A nanobody against a Legionellales 8-oxo-dGTP diphosphatase

The surface this nanobody covers on the 8-oxo-dGTP diphosphatase from Legionellales is a run of beta strand, flanked by helices and loops, that offers aromatic rings, charged groups and exposed backbone. The structures and outcomes described here are all unverified predictions from a model.

The target sequence is: MDVAVGVIINAQQQVLITQRPPNVDCGGQWEFPGGKIEPGERPTQALTRELKEELGIESIDASFLFTITIHSDTQLLKLHVYLVNSYKGQPTCCEQQEDLRWVAITHLKKYDFPKANHKILQYLAGQF

The starting nanobody is: QVQLVESGGGLVQAGGSLRLSCAASGRTSGIAATGWFRQAPGKEREFVAVVNLVLRDTDYAHSVKGRFTISRDNAKNTVYLQMNSLKPEDTAVYYCAVEVKGPGRDPEEYWGQGTQVTVSS

Residues are numbered sequentially along each chain, not by an antibody scheme. Each round mutates the template, meaning the best design so far. Mutated residues belong to the binder, and the partners they touch belong to the target.

Round 1 combines Lys101→Asn and Glu108→Tyr in CDR3. Lys101 lies against Phe64 and Leu65 and hydrogen-bonds to the Leu65 backbone; Glu108 has no steady partner. The binder is predicted to underperform the template badly. It finds no reliable pose, perhaps because asparagine is too short to replace lysine, though the tyrosine may contribute.

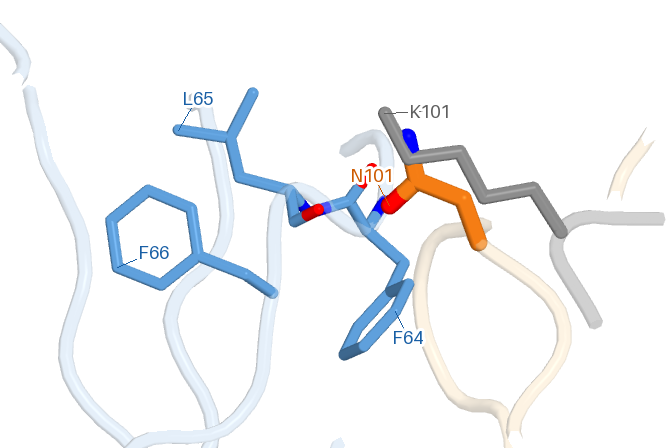
Lys101→Asn is overlaid on the template pose near Phe64, Leu65 and Phe66, with the old side chain gray, the new one orange and target residues blue. In every panel, a dashed line is a polar contact in that particular model; some don't hold up in repeat predictions, and the text doesn't count them.

Round 2 makes Val54→Thr and Leu55→Ile in CDR2, where both original residues rest on Phe66 and Val54 also meets Tyr123. Predicted target engagement is reduced relative to the template. The pose becomes uncertain; a hydroxyl at 54 or altered branching at 55 may fit these rings poorly.

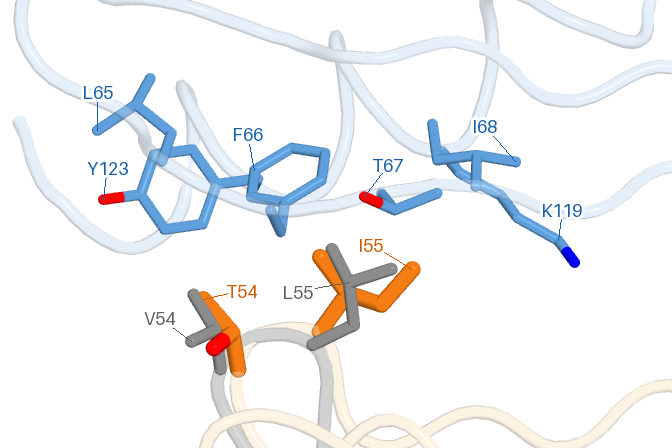
Val54→Thr and Leu55→Ile are shown near Phe66, Lys119 and Tyr123.

Round 3 pairs Val54→Leu with Leu55→Ile at the same aromatic patch. In comparison to the template, the binder shows a large loss of predicted affinity. No dependable pose emerges although both residues stay hydrophobic, suggesting that shape matters here.

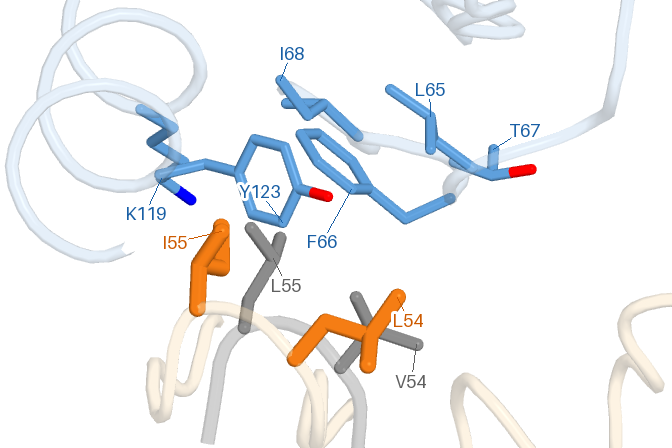
Val54→Leu and Leu55→Ile are shown beside Phe66 and Tyr123.

Round 4 brings Leu55→Ala and Arg105→Tyr. Leu55 covers Phe66, while Arg105 in CDR3 only grazes Thr44, Ala62, Phe64 and Tyr82. The binder bearing both performs far below the template in the model. Its placement is unresolved, and either lost cover on Phe66 or the rigid new ring could be responsible.

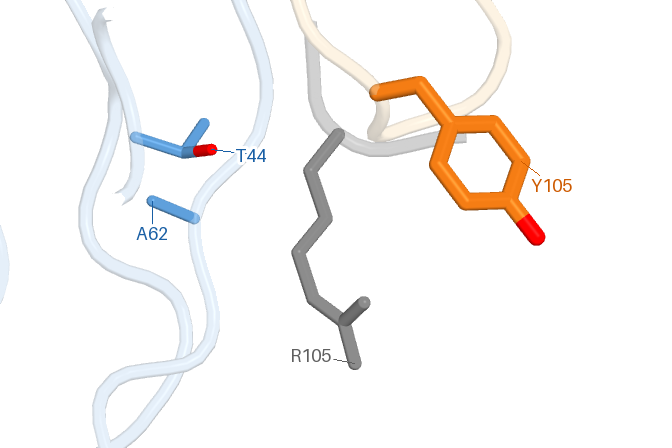
Arg105→Tyr is shown near Thr44 and Ala62.

Round 5 introduces Val54→Ile and Pro107→Ala. Val54 touches Phe66 and Tyr123, and Pro107 in CDR3 sits on Phe64. The variant looks like a better binder in the prediction and becomes the template. Both new residues keep those partners, while the binder's Arg105 gains a hydrogen bond to Ser63 and a backbone pairing with Phe64. Removing proline may let the loop settle against the strand, but neither mutation is tested alone.

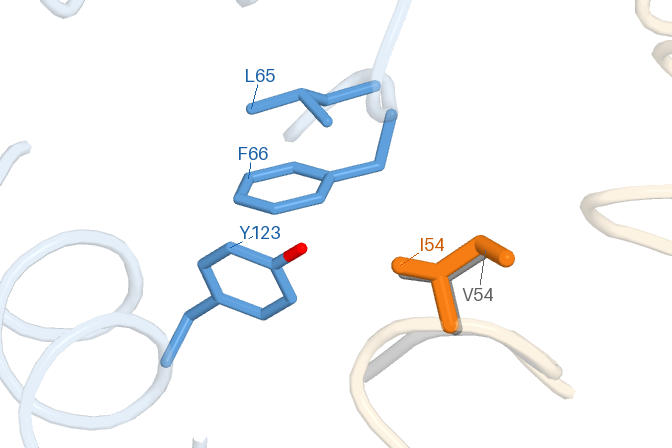
Val54→Ile is shown with Leu65, Phe66 and Tyr123.

Round 6 tries Gly102→Val, at a position without steady contacts, and Ala107→Pro, on Phe64. The binder is predicted to roughly match the template, which is retained. Val102 finds no partner and Pro107 stays on Phe64. The binder's Arg105 loses its bonds to Asp61, Ser63 and Phe64 while its Asp106 picks up Pro43; the contacts do not readily explain the even result.

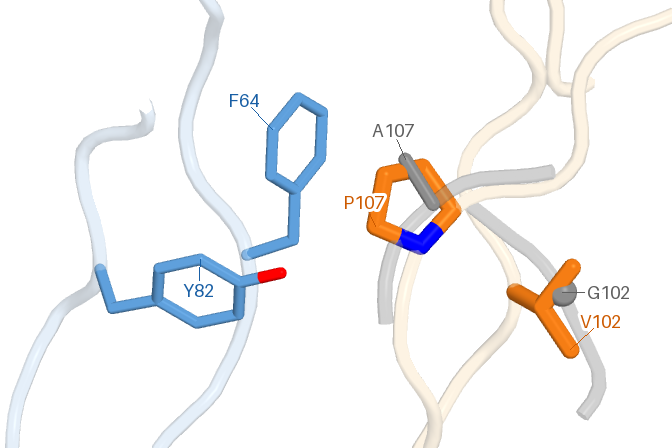
Gly102→Val and Ala107→Pro are shown with Phe64 and Tyr82.

Round 7 couples Lys101→Ala with Ala107→Pro, replacing two residues that lie on Phe64. Modelled engagement falls below the template's. Both still touch Phe64, but the binder's Arg105 again lets go of Ser63 and Phe64, and its Ile54 leaves Tyr123. Since proline was tolerated in round 6, the missing lysine is the likelier cause.

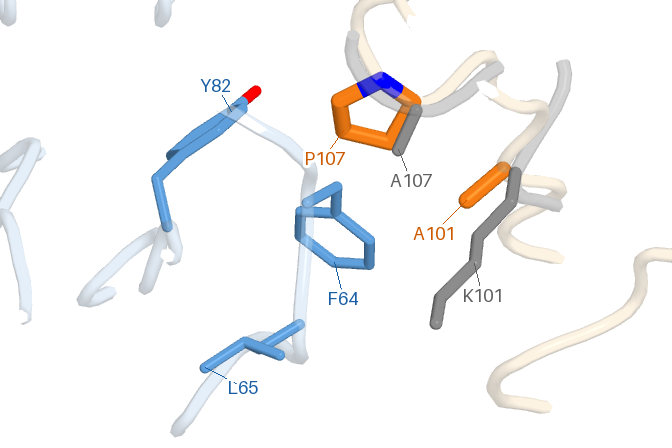
Lys101→Ala and Ala107→Pro are shown near Phe64, Leu65 and Tyr82.

Round 8 makes Ala33→Ser, at a CDR1 position with no steady partner, and Ile54→Val, against Phe66 and Tyr123. Predicted affinity is essentially unchanged, and the template stays. Ser33 remains unengaged and Val54 keeps both rings, though the binder's Glu99 slips off Phe64. Either beta-branched hydrocarbon seems to suit position 54.

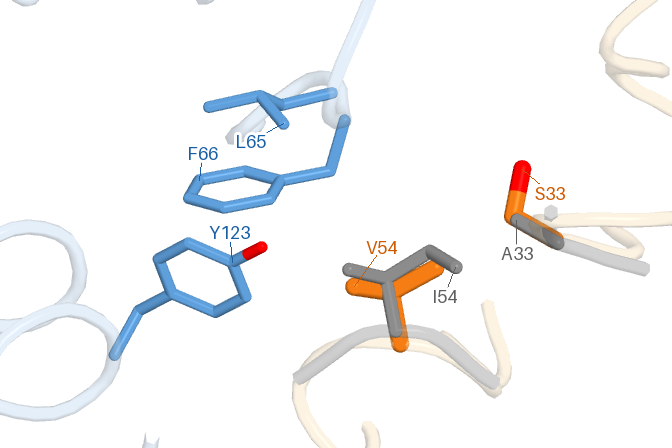
Ala33→Ser and Ile54→Val are shown with Leu65, Phe66 and Tyr123.

Round 9 applies Glu99→Ser and Asp106→Trp in CDR3. Glu99 lies on Phe64 and hydrogen-bonds to Thr67; Asp106 forms a salt bridge with Arg42 and hydrogen bonds with Thr44 and Tyr82. The binder is predicted to fare much worse than the template. It has no settled pose, plausibly because serine lacks reach and tryptophan cannot replace a carboxylate's bonds.

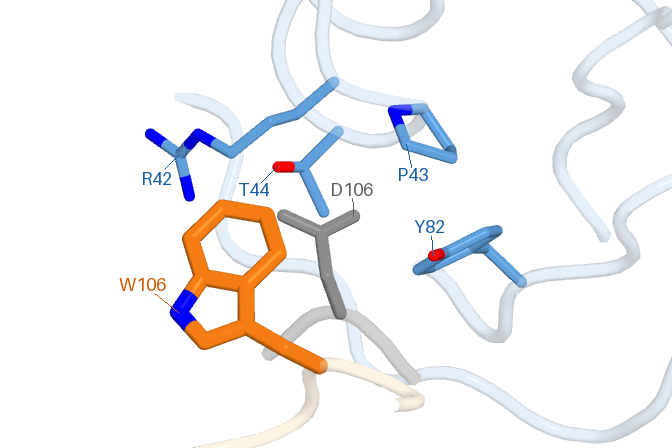
Asp106→Trp is overlaid on the template pose near Arg42, Thr44 and Tyr82.

Round 10 lengthens two acids with Asp59→Glu and Asp106→Glu. Asp59 in CDR2 merely brushes Thr69 and Lys119, whereas Asp106 bonds to Arg42, Thr44 and Tyr82. The variant looks like a much better binder in the model and becomes the template. Glu59 lies along Thr69, Ile70 and His71 and hydrogen-bonds to the His71 backbone. Glu106 keeps the bonds to Arg42 and Thr44 and now rests against Tyr82. The binder's Val50, Ala61 and His62 gain the target's Thr69, His71 and Ser72, respectively, although its Leu55 leaves Tyr123. Extra reach probably helps, but the credit cannot be divided.

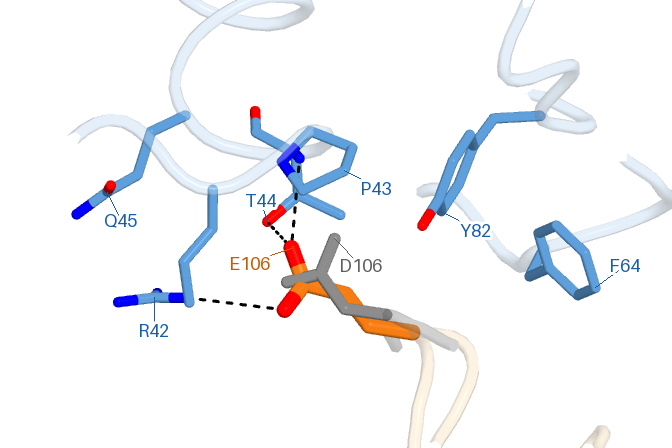
Asp106→Glu is shown among Arg42, Thr44, Phe64 and Tyr82.

Round 11 joins Asn52→Ala with Glu59→Ser in CDR2, where the old residues hydrogen-bond to the backbone of Thr67 and His71, respectively. The binder is expected to underperform the template by a wide margin. No convincing pose remains, consistent with losing two holds on the strand.

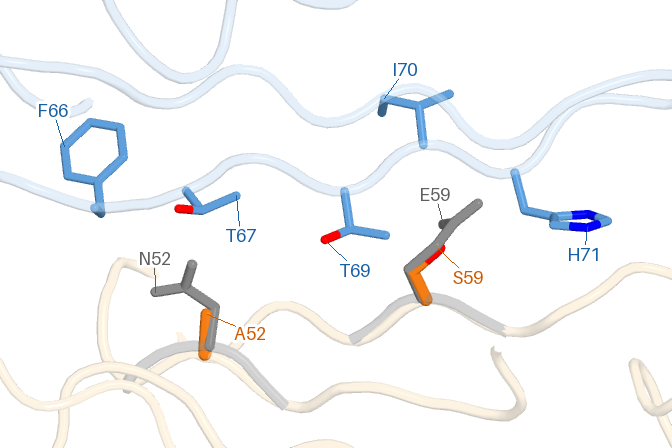
Asn52→Ala and Glu59→Ser are overlaid on the template pose near Thr67, Thr69 and His71.

Round 12 makes Ile54→Asp and Arg105→Tyr. Ile54 touches Phe66 and Tyr123; Arg105 forms a salt bridge with Asp61 and runs along Ala62, Ser63 and Phe64. Computed engagement is sharply reduced. The pose is uncertain, and both a charge against the rings and a forfeited salt bridge are plausible causes.

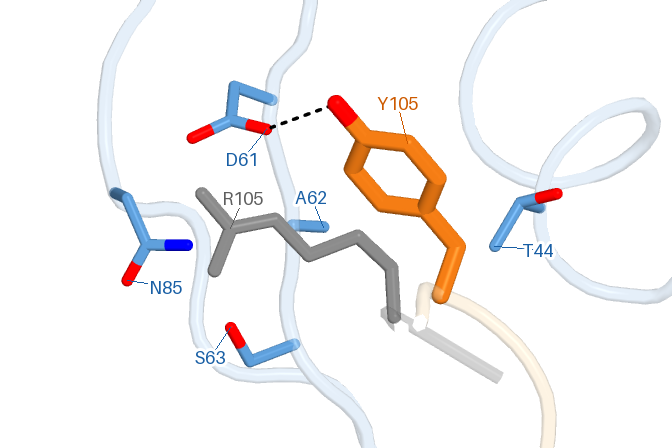
Arg105→Tyr is shown near Asp61, Ala62 and Ser63.

Round 13 combines Lys101→Ser and Ala107→Pro. Both old residues contact Phe64, and Lys101 also holds Leu65. Compared with the template, predicted affinity drops steeply. Ser101 only skims Phe64, Pro107 stays on it, and the binder's Arg105 loses contacts from Ala62 to Phe64. A new bond from its Glu106 to Tyr82 does not compensate. Shortening position 101 again appears costly, perhaps compounded by proline.

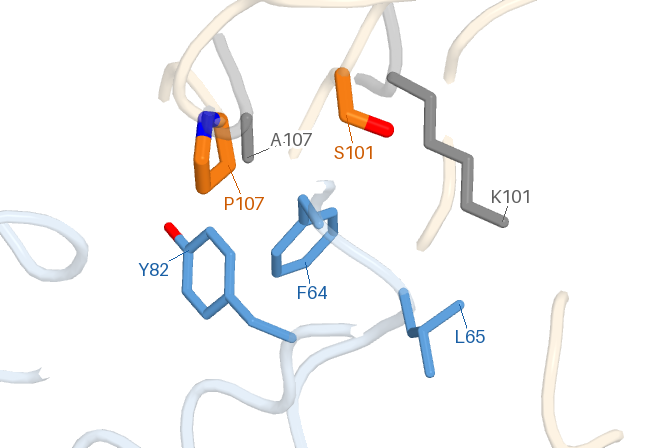
Lys101→Ser and Ala107→Pro are shown with Phe64, Leu65 and Tyr82.

Round 14 tests Ile54→Asn, against Phe66 and Tyr123, with Glu99→Lys, which replaces a partner of Phe64 and Thr67. The binder bearing them performs far worse than the template in the prediction. It cannot be placed reliably, which may reflect polarity at 54, reversed charge at 99, or both.

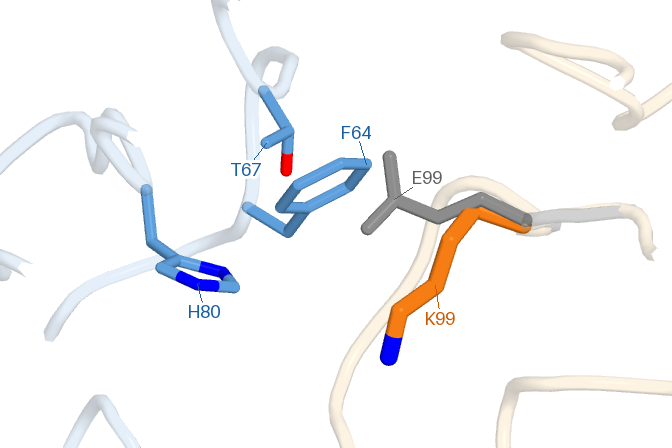
Glu99→Lys is overlaid on the template pose near Phe64, Thr67 and His80.

Round 15 introduces Asn52→Asp and Leu55→Asp. Asn52 bonds to the Thr67 backbone, and Leu55 lies against Phe66 and Lys119. The variant looks like a much weaker binder in the model. No firm pose is found; aspartate lacks asparagine's hydrogen-bond donor and is probably poor cover for an aromatic ring.

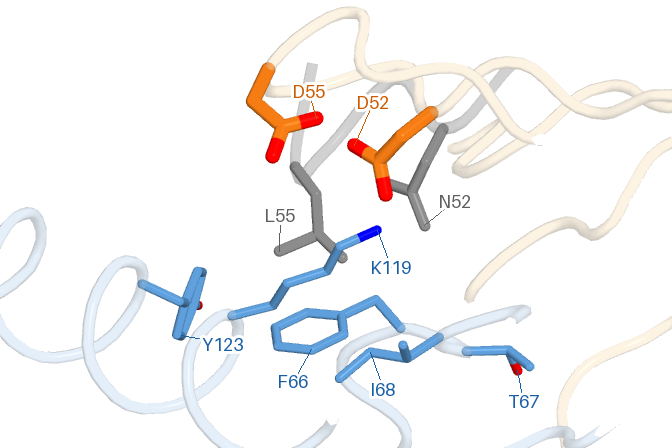
Asn52→Asp and Leu55→Asp are overlaid on the template pose near Phe66, Thr67 and Lys119.

Round 16 makes Glu106→Leu and Ala107→Tyr. Glu106 engages Arg42, Thr44 and Tyr82, and Ala107 touches Phe64. The binder is predicted to underperform the template. Tyr107 spreads over Phe64, Thr67 and His80 and hydrogen-bonds to Lys78, which also gains a salt bridge from the binder's Glu99. Leu106, however, only grazes its neighbors, and the lost bonds to Arg42 and Thr44 probably outweigh these additions.

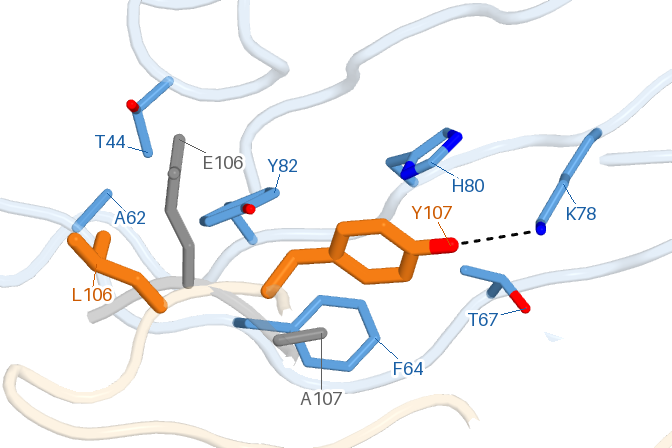
Glu106→Leu and Ala107→Tyr are shown with Thr44, Phe64, Lys78 and His80.

The best design is the template from round 10, carrying Val54→Ile, Asp59→Glu, Asp106→Glu and Pro107→Ala. It has a confidently modelled interface and is predicted to bind far better than the starting nanobody.

Its sequence is: QVQLVESGGGLVQAGGSLRLSCAASGRTSGIAATGWFRQAPGKEREFVAVVNLILRDTEYAHSVKGRFTISRDNAKNTVYLQMNSLKPEDTAVYYCAVEVKGPGREAEEYWGQGTQVTVSS

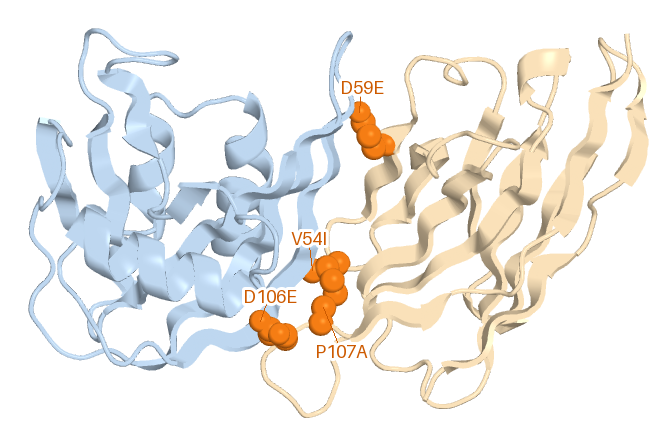
The final complex is shown with the target pale blue, the binder pale orange and the mutated side chains as orange spheres.

The predictions favor a binder that holds the target's strand through backbone hydrogen bonds and covers its aromatic rings. In CDR2, that means asparagine at 52 for Thr67, isoleucine or valine at 54 for Phe66 and Tyr123, leucine at 55 for Phe66, and glutamate at 59 for His71. The binder's Asp57, never varied, pairs with Lys119, and its framework residues Phe47, Ala61 and His62 surround His71.

In CDR3, the model prefers glutamate at 99 for Thr67, a long lysine at 101 across Phe64 and Leu65, arginine at 105 near Asp61, and an acid at 106 for Arg42 and Thr44, with glutamate there and alanine at 107 in the best design. It disfavors polar residues at 54 and 55, short ones at 101, tyrosine at 105 and hydrophobic ones at 106. Because every mutation came paired with another, these preferences remain inferences.